Antibody variants against a MarR family transcriptional regulator

One arginine stood out in this site, surrounded by side chains from both halves of an antibody. It belonged to our target, a DNA-binding MarR family transcriptional regulator, and the binder was an antibody Fv. Every structure and every effect on binding described here was predicted by computer, and none was measured.

The target sequence: MSDFDHTQIDDLIHSRIRLAVIAVLAGVDKAEFTFIRDRVKTTDGNLSTHLRKLEGRRYVAIEKRFDGRKPVTEVSLTDSGREAFERYLAHLESMLGAAQGRGQS

The starting antibody: VH: QVQLVQSGAEVKKPGASVKVSCKAFGYTFTDHDMHWVRQAPGQGLEWVGWINIAEGEWNYAQKFQGRVTMTRDTSISTAYMELSRLRSDDTAVYYCAREDKDSFAMDIWGQGTMVTVSS VL: DIQMTQSPSSVSASVGDRVTIACRASESILFFFNWYQQRPGKAPQLLIYAAKYLQSGVPSRFSGSGSGTDFTLTINSLQPEDFATYYCQQDLSLPTTFGGGTKLEIK

A model of the two together, with the target as the first chain:
């Protein structure tokens, strides 16, 4: 259904926090959880909740590994996530352009 | 008409707290998030924080973390900002500003609440 | 944090002049960029959103351009009501951040 409704904004991306997260991830190959948290200025729990939402739609991939003695969680934007972000940006710009000429009701 | 109406000016002593209200009119309160922005006399705009009105999620500027609390009461379409342990450099006009759900821009601003902190 | 650097900090101009105000982001913010106008003693008002779209009720003498890191506000044929302070803002990421402001004064 959503694949055939190009006028509907992607509400998973159209969120203040999730947009900020995706924008960070779009600029790198991968990022550590703590880097994203500090850039977006949020808490561990809040970031984890938003990342799980993005992972559930397969927009991000979450990988856990060790850097020597320390556990590290890494996050990357998937190909599907990158494509969704590009569609989101194009759709948002089109939607905002269409709204510019409307008067106040 | 769409508007935000804030509570009146406050004069406080250092160490006190202030709670500013922002009542929304003319739109569905839970459809739009809310920002708080302050402006010290003669200075520029400084972001204080944001609250998701529907779900209550929040995010605060680092310098206010631990001193600011943003809440809302959806039954009366009112947002609140409480700032504690006030200092003289918290003297400013505090604005609430509605976030447009499409553009994210702050499209409607309250009239501002002057908070003066003096010893 | 994404820093927004606004220039000039003030400009003196006459009614009828064209004025250009610049704003630069410390990293790419795509089109998540807004301009606000603040008249003395008043709350700020949204002028331009998404870098180039005029808010409802804003006269066509205002225009915005730019994408990525470099943005410009242009006011053609200044009117008396345009003498105010202008702020840019990025809204891609939190904390959202404002430029330092440009005060436009009558010459």
């Amino acid at each position: 259904m959503s694949d055939f409704d190009h006028t509907q904004i992607d509400d998973l991306i159209h969120s203040r926090i999730r947009l900020a997260v995706i924008a960070v991830l779009a600029g790198v190959d991968k990022a550590e959880f703590t880097f994203i948290r500090d850039r977006v200025k949020t808490t561990d729990g809040n970031l984890s909740t938003h990342l799980r939402k993005l992972e559930g739609r397969r927009y991000v991939a979450i990988e856990k590994r060790f850097d020597g003695r320390k556990p590290v969680t890494e996050v990357s934007l998937t190909d599907s996530g990158r494509e969704a972000f590009e569609r989101y940006l194009a759709h948002l710009e089109s939607m905002l352009g269409a709204a510019q000429g409307r008067g106040q009701s | 008409q769409v508007q935000l109406v804030q509570s009146g000016a406050e004069v406080k002593k250092p160490g006190a707290s202030v709670k500013v209200s922002c009542k929304a009119f003319g739109y569905t309160f839970t459809d739009h998030d809310m920002h708080w922005v302050r402006q010290a006399p003669g200075q520029g705009l400084e972001w204080v924080g944001w609250i998701n009105i529907a779900e209550g999620e929040w995010n605060y500027a680092q310098k206010f973390q631990g001193r600011v609390t943003m809440t809302r009461d959806t039954s009366i379409s009112t947002a609140y900002m409480e700032l504690s342990r006030l200092r003289s450099d918290d003297t400013a006009v505090y604005y609430c500003a509605r976030e447009d759900k499409d553009s994210f821009a702050m499209d409607i601003w309250g009239q501002g609440t002057m908070v003066t902190v003096s010893s | 944090d994404i820093q927004m650097t606004q220039s000039p900090s003030s400009v003196s101009a006459s009614v009828g002049d064209r004025v250009t105000i610049a704003c630069r982001a410390s990293e790419s913010i795509l089109f998540f960029f807004n301009w606000y106008q603040q008249r003395p003693g008043k709350a700020p008002q949204l002028l331009i959103y998404a870098a180039k779209y005029l808010q409802s009720g804003v006269p066509s003498r205002f225009s915005g351009s730019g994408s990525g890191t470099d943005f410009t506000l242009t006011i053609n044929s200044l009117q008396p009501e345009d003498f105010a302070t202008y702020y840019c803002q990025q809204d891609l990421s939190l904390p959202t951040t404002f430029g330092g402001g440009t005060k436009l004064e009558i010459k």

Antibody residues carry the prefix H: for heavy chain or L: for light chain, and target residues carry none. Numbering runs sequentially along each chain, without an antibody numbering scheme.

That arginine was Arg16. In the starting design, our first lead, it formed a salt bridge with H:Glu99 and lay against H:Trp50, H:Phe104 and L:Leu94. Elsewhere, light-chain aromatics covered a helical stretch bearing Leu89, Leu92 and Leu96, while salt bridges reached Arg39, Lys41 and Glu93. Each variant was built on the current lead, the best design up to that point, and compared with it.

1. For H:E57D/L:F31W, the predicted change in binding was a decrease. In CDR-H2, H:Glu57 had hydrogen-bonded to Asn46 and His50, and aspartate, one carbon shorter, hardly reached them. In CDR-L1, L:Phe31 had rested on Leu89, Leu92 and Glu93. The larger tryptophan traded Leu89 for Leu96, while H:Ser103 lost its own contact with Leu96. Either edit could have been responsible, and neither was kept.

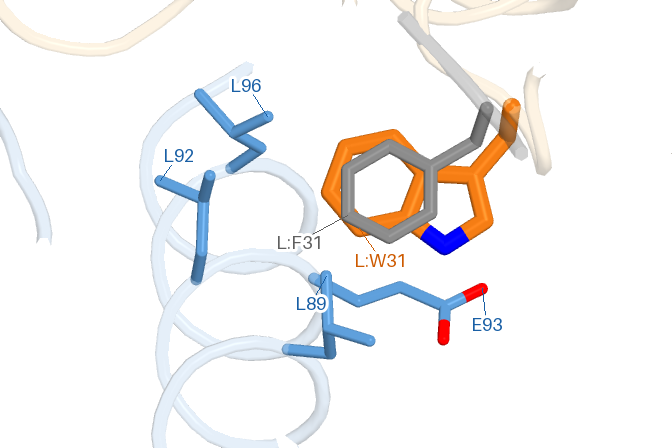
L:F31W is shown with Leu89, Leu92, Glu93 and Leu96, the old side chain in gray, the new one in orange and the target's residues in blue. The close-ups each come from a single predicted structure, whose polar contacts are dashed; a bond that most other predictions lack is treated as absent in the text.

2. H:G56D/L:Y53F, when placed in the current lead, left predicted binding about where it was. Position H:56 had no lasting contact as glycine or aspartate. In CDR-L2, L:Tyr53 had lain along Leu96, Gly97 and Gln100, and phenylalanine kept all three and added Glu93. The ring apparently did the packing with little need for its hydroxyl. The current lead stayed in place.

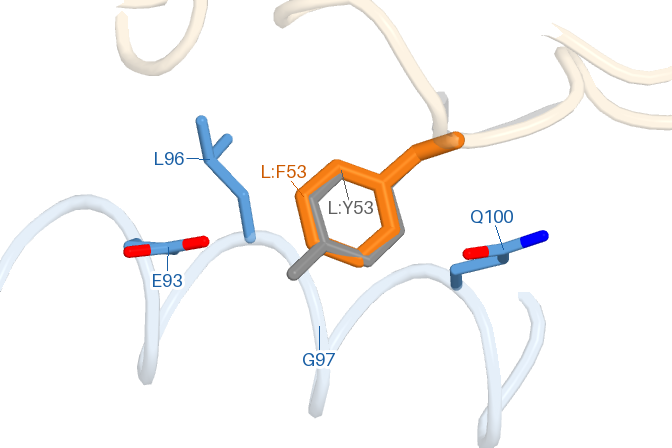
L:Y53F is shown with the target's Glu93, Leu96, Gly97 and Gln100.

3. Predicted affinity for the L:S56T variant stayed about the same. This CDR-L2 serine had made no steady contact, and threonine only grazed Gly103 and Gln104 near the end of the target chain. An extra methyl group at the rim probably had little to hold on to, and the edit was set aside.

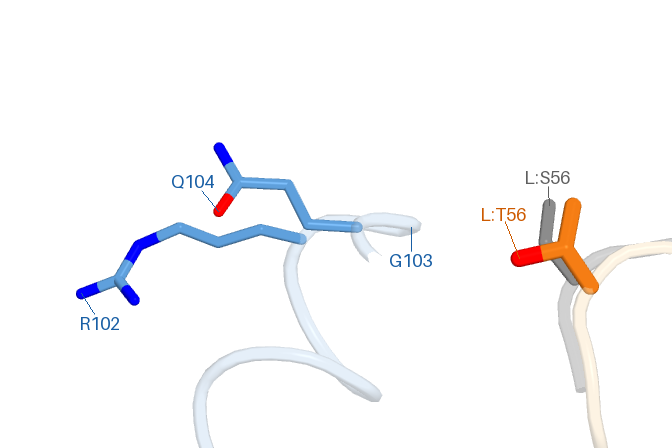
L:S56T is shown with the target's Arg102, Gly103 and Gln104.

4. Benchmarked against the current lead, the L:F31Y variant ranked far lower for predicted binding. The complex could not be modelled reliably, so we had no trustworthy new contacts to inspect. Phenylalanine had sat against Leu89, Leu92 and Glu93, and one plausible reading was that the added hydroxyl faced burial among the leucines without a hydrogen-bond partner. L:Phe31 was retained.

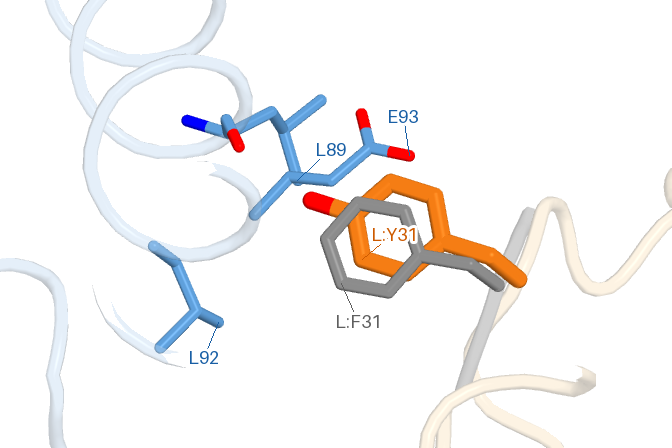
L:F31Y, laid onto the earlier design's pose, is shown with the target's Leu89, Leu92 and Glu93.

5. The computed outcome of L:F31L was a less stable complex. Where the ring had packed, leucine merely brushed Leu89, Leu92 and Glu93, along with Leu96, so being hydrophobic did not seem to be enough. Taken with the tyrosine and, less cleanly, the tryptophan, this suggested a spot suited to a flat, nonpolar ring of phenylalanine's size. The edit was dropped.

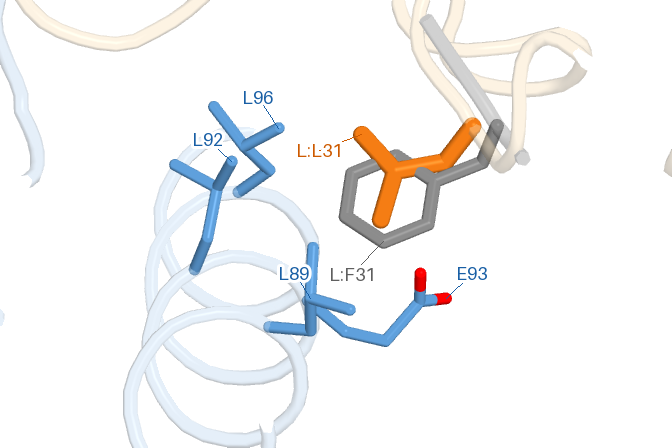
L:F31L is shown with the target's Leu89, Leu92, Glu93 and Leu96.

6. For H:W58I/H:F104Y, modelled binding decreased. Position H:58 made no steady contact either way. In CDR-H3, H:Phe104 had packed against His14, Arg16 and Leu19, with a backbone hydrogen bond to Arg16. Tyrosine kept the packing but bonded to the backbone of Ser15 instead. A new hydrogen bond may fail to repay the cost of stripping water from a hydroxyl, although the paired edits left the cause uncertain. Neither went forward.

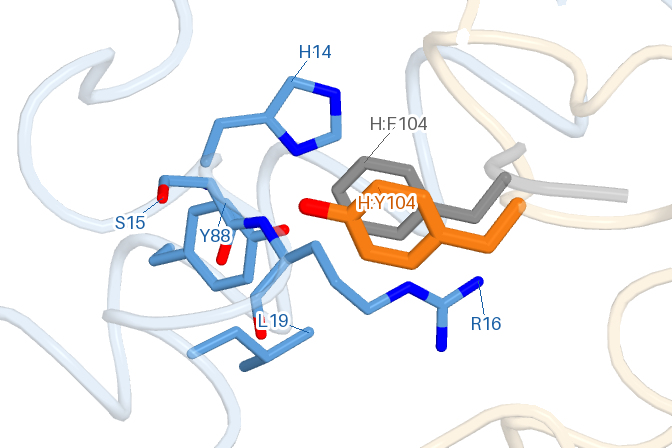
H:F104Y is shown with the target's His14, Ser15, Arg16, Leu19 and Tyr88.

7. H:D102L, when placed in the current lead, shifted predicted binding favorably. This CDR-H3 aspartate had touched only Met95, whereas leucine reached Leu92, Met95 and Leu96, and neighboring H:Ser103 gave up its contact with Leu96. A carboxylate is costly to bury against such an oily surface, so removing the charge may have mattered at least as much as the extra packing. This variant became the current lead.

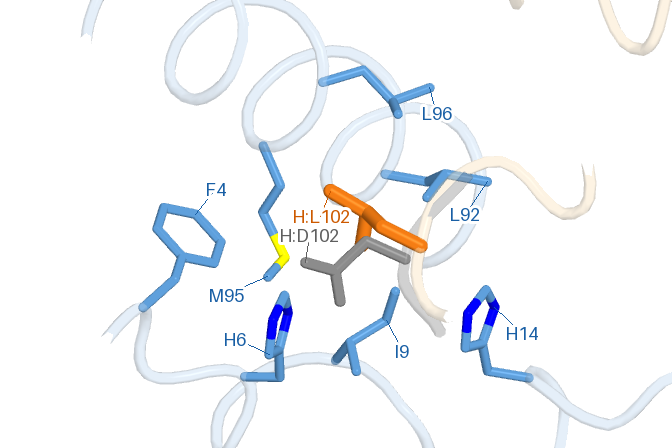
H:D102L is shown with target residues including His14, Leu92, Met95 and Leu96.

8. Predicted affinity for the L:S93F variant went up. The serine, in CDR-L3, had no steady partner, while phenylalanine settled onto Ala20, Ala23 and Val24. Small nonpolar side chains like these leave a shallow patch on a helix, and covering it probably accounted for the gain. The edit joined H:D102L in the current lead.

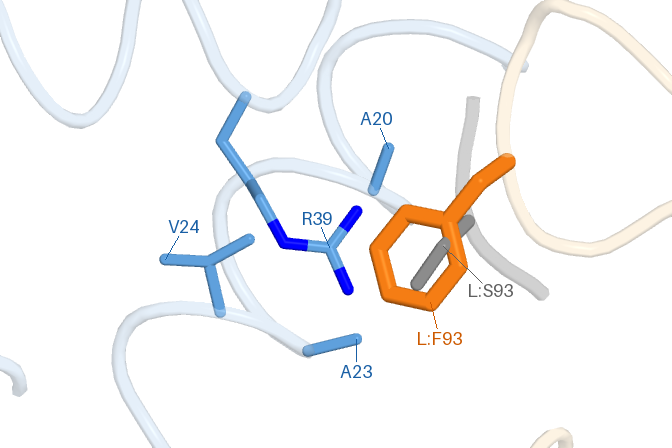
L:S93F is shown with the target's Ala20, Ala23, Val24 and Arg39.

9. Set against the current lead, the L:Y53F/L:L94F variant ranked higher for predicted binding. L:Phe53 again added Glu93 to its contacts with Leu96, Gly97 and Gln100, and the backbone of L:Leu54 gained a hydrogen bond to Gln100. In CDR-L3, L:Phe94 lay against Arg16 as leucine had, but an aromatic face can also attract arginine's positive charge. Variant 2 hinted that L:Y53F did little, yet neither edit was tested alone, so the credit stayed with the pair. Both were carried forward.

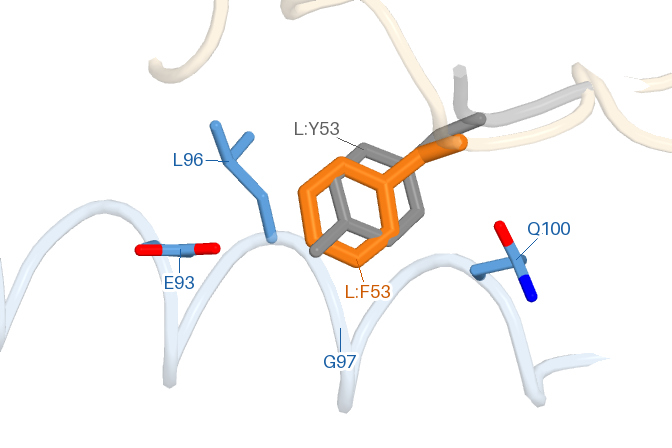
L:Y53F is shown in this variant with the target's Glu93, Leu96, Gly97 and Gln100.

10. The computed outcome of H:L102Q was a complex of about the same stability. Glutamine kept Met95 but lost Leu92 and Leu96, and H:Ser103 returned to Leu96. These contacts resembled those of the original aspartate, yet the neutral amide did as well as leucine. That pointed to loss of the negative charge as the likelier reason for the gain in variant 7. Leucine stayed in the current lead.

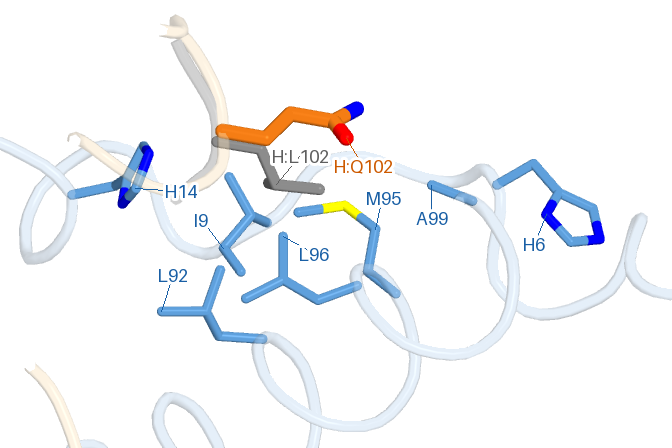
H:L102Q is shown with target residues including Leu92, Met95, Leu96 and Ala99.

11. For H:W58I/L:D91S, there was essentially no predicted change in binding. Position H:58 still lacked a steady contact. In CDR-L3, L:Asp91 had held Arg16 through a backbone hydrogen bond, which serine preserved. Seeing H:W58I tolerated here made H:F104Y the stronger suspect in variant 6, without proving the case. Neither edit was adopted.

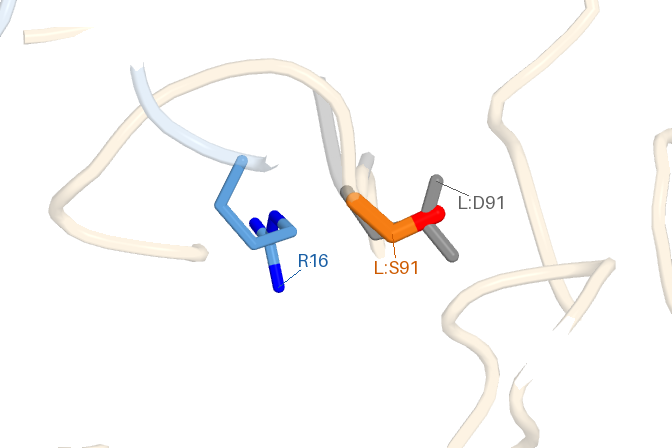
L:D91S is shown with the target's Arg16.

12. L:F94W, when placed in the current lead, left modelled binding roughly where it was. Tryptophan stayed on Arg16 and also reached Lys41, while H:Glu57 lost its hydrogen bond to Asn46. The gain and loss may have cancelled, or both may have been minor. Either ring seemed acceptable beside the arginine, and phenylalanine remained.

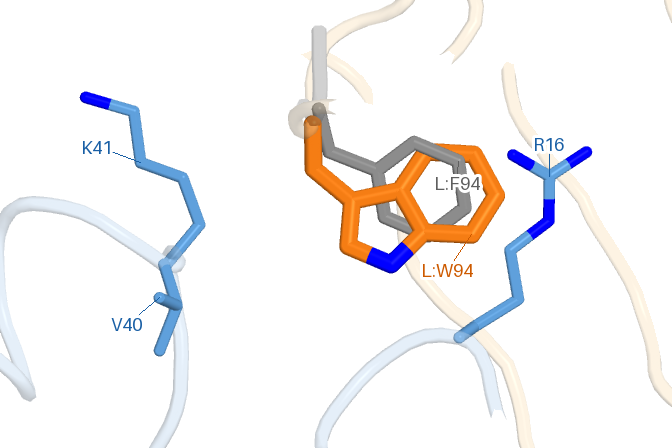
L:F94W is shown with the target's Arg16, Val40 and Lys41.

13. Predicted affinity for L:S91 in place of aspartate, the edit L:D91S on its own, stayed about the same. The hydrogen bond to Arg16 again survived, as a bond made by the main chain often can. The acidic side chain apparently added little, even with an arginine close by. The current lead was unchanged.

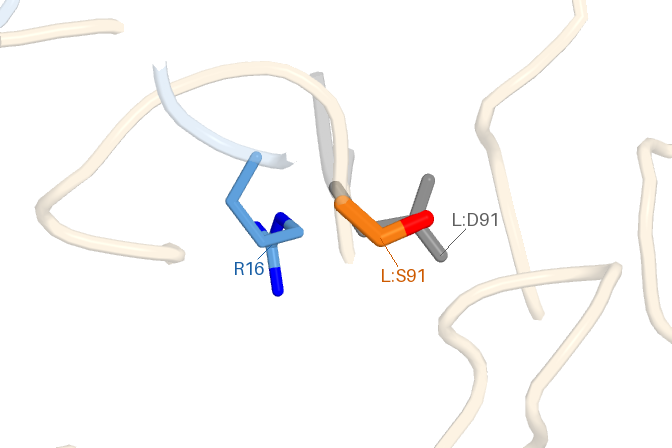
L:D91S, as a single edit, is shown with the target's Arg16.

14. Compared with the current lead, the L:F93L variant ranked about equally for predicted binding. Leucine kept Ala20 but no longer covered Ala23 or Val24. Since it matched phenylalanine, which had beaten serine, a nonpolar side chain reaching Ala20 may have supplied most of the benefit. L:Phe93 was kept.

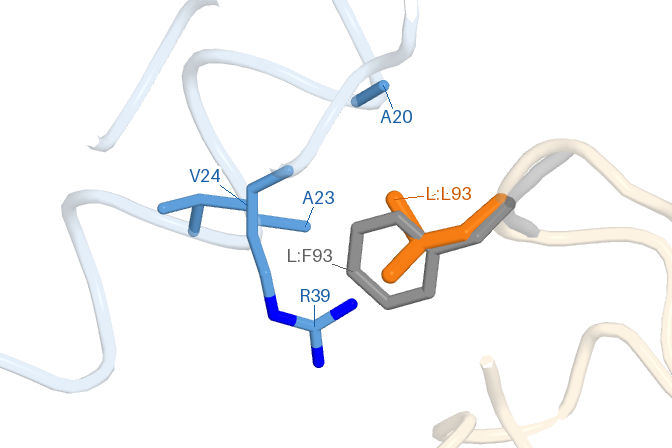
L:F93L is shown with the target's Ala20, Ala23, Val24 and Arg39.

15. The modelled outcome of L:L54E was a complex about as stable as before. In CDR-L2, L:Leu54 had bonded to Gln100 through its backbone, and glutamate also made a hydrogen bond to that residue. Elsewhere, L:Phe93 picked up a contact with Arg39. Exchanging one polar link for another near the rim probably offered little net gain, and the edit was not taken up.

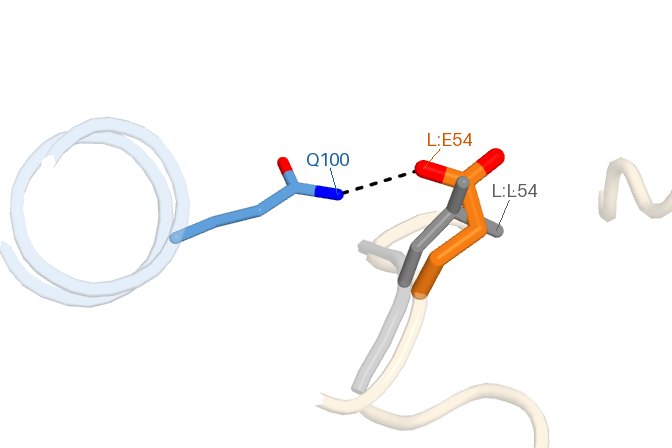
L:L54E is shown with the target's Gln100.

The best design overall was variant 9, which carried H:D102L/L:Y53F/L:S93F/L:L94F. It ranked far above the starting antibody for predicted binding, and its interface was modelled with confidence.

Its sequence: VH: QVQLVQSGAEVKKPGASVKVSCKAFGYTFTDHDMHWVRQAPGQGLEWVGWINIAEGEWNYAQKFQGRVTMTRDTSISTAYMELSRLRSDDTAVYYCAREDKLSFAMDIWGQGTMVTVSS VL: DIQMTQSPSSVSASVGDRVTIACRASESILFFFNWYQQRPGKAPQLLIYAAKFLQSGVPSRFSGSGSGTDFTLTINSLQPEDFATYYCQQDLFFPTTFGGGTKLEIK

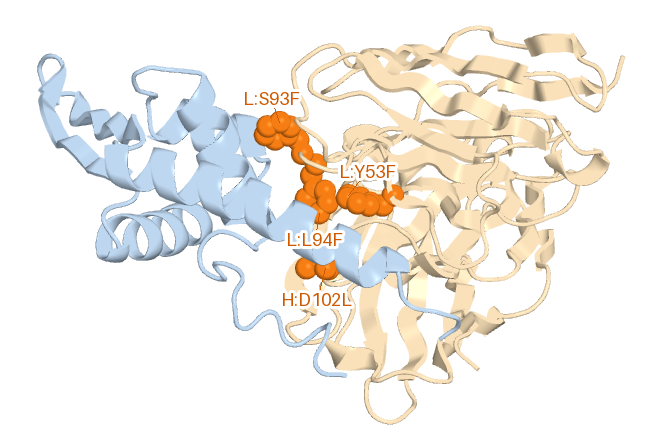
The whole final complex is shown with the target in pale blue, the antibody in pale orange and the side chains that differ from the start as orange spheres.

So what did this target want from a binder? Around Arg16, the predictions favored a design with a salt bridge from H:Glu99 and aromatic rings at H:50, H:104 and L:94, the last as either phenylalanine or tryptophan. On the patch around Ala20, they favored a sizeable nonpolar residue at L:93. Along the helix from Leu89 to Gln100, they favored phenylalanine at L:31 and an uncharged residue, leucine or glutamine, at H:102, with a ring at L:53 lying over Leu96 and Gly97. The salt bridges to Arg16, Arg39, Lys41 and Glu93 persisted in the best design, but their worth was never tested.

The predictions argued most strongly against tyrosine at L:31, and also against leucine there, aspartate at H:102 and serine at L:93. Tryptophan at L:31, aspartate at H:57 and tyrosine at H:104 were suspect, though only from paired edits. Little came of edits at the rim or where the backbone made the contact. On the whole, the predictions favored well-fitted, uncharged side chains over the target's nonpolar helical faces, and extra contacts alone were no guarantee of a better rank.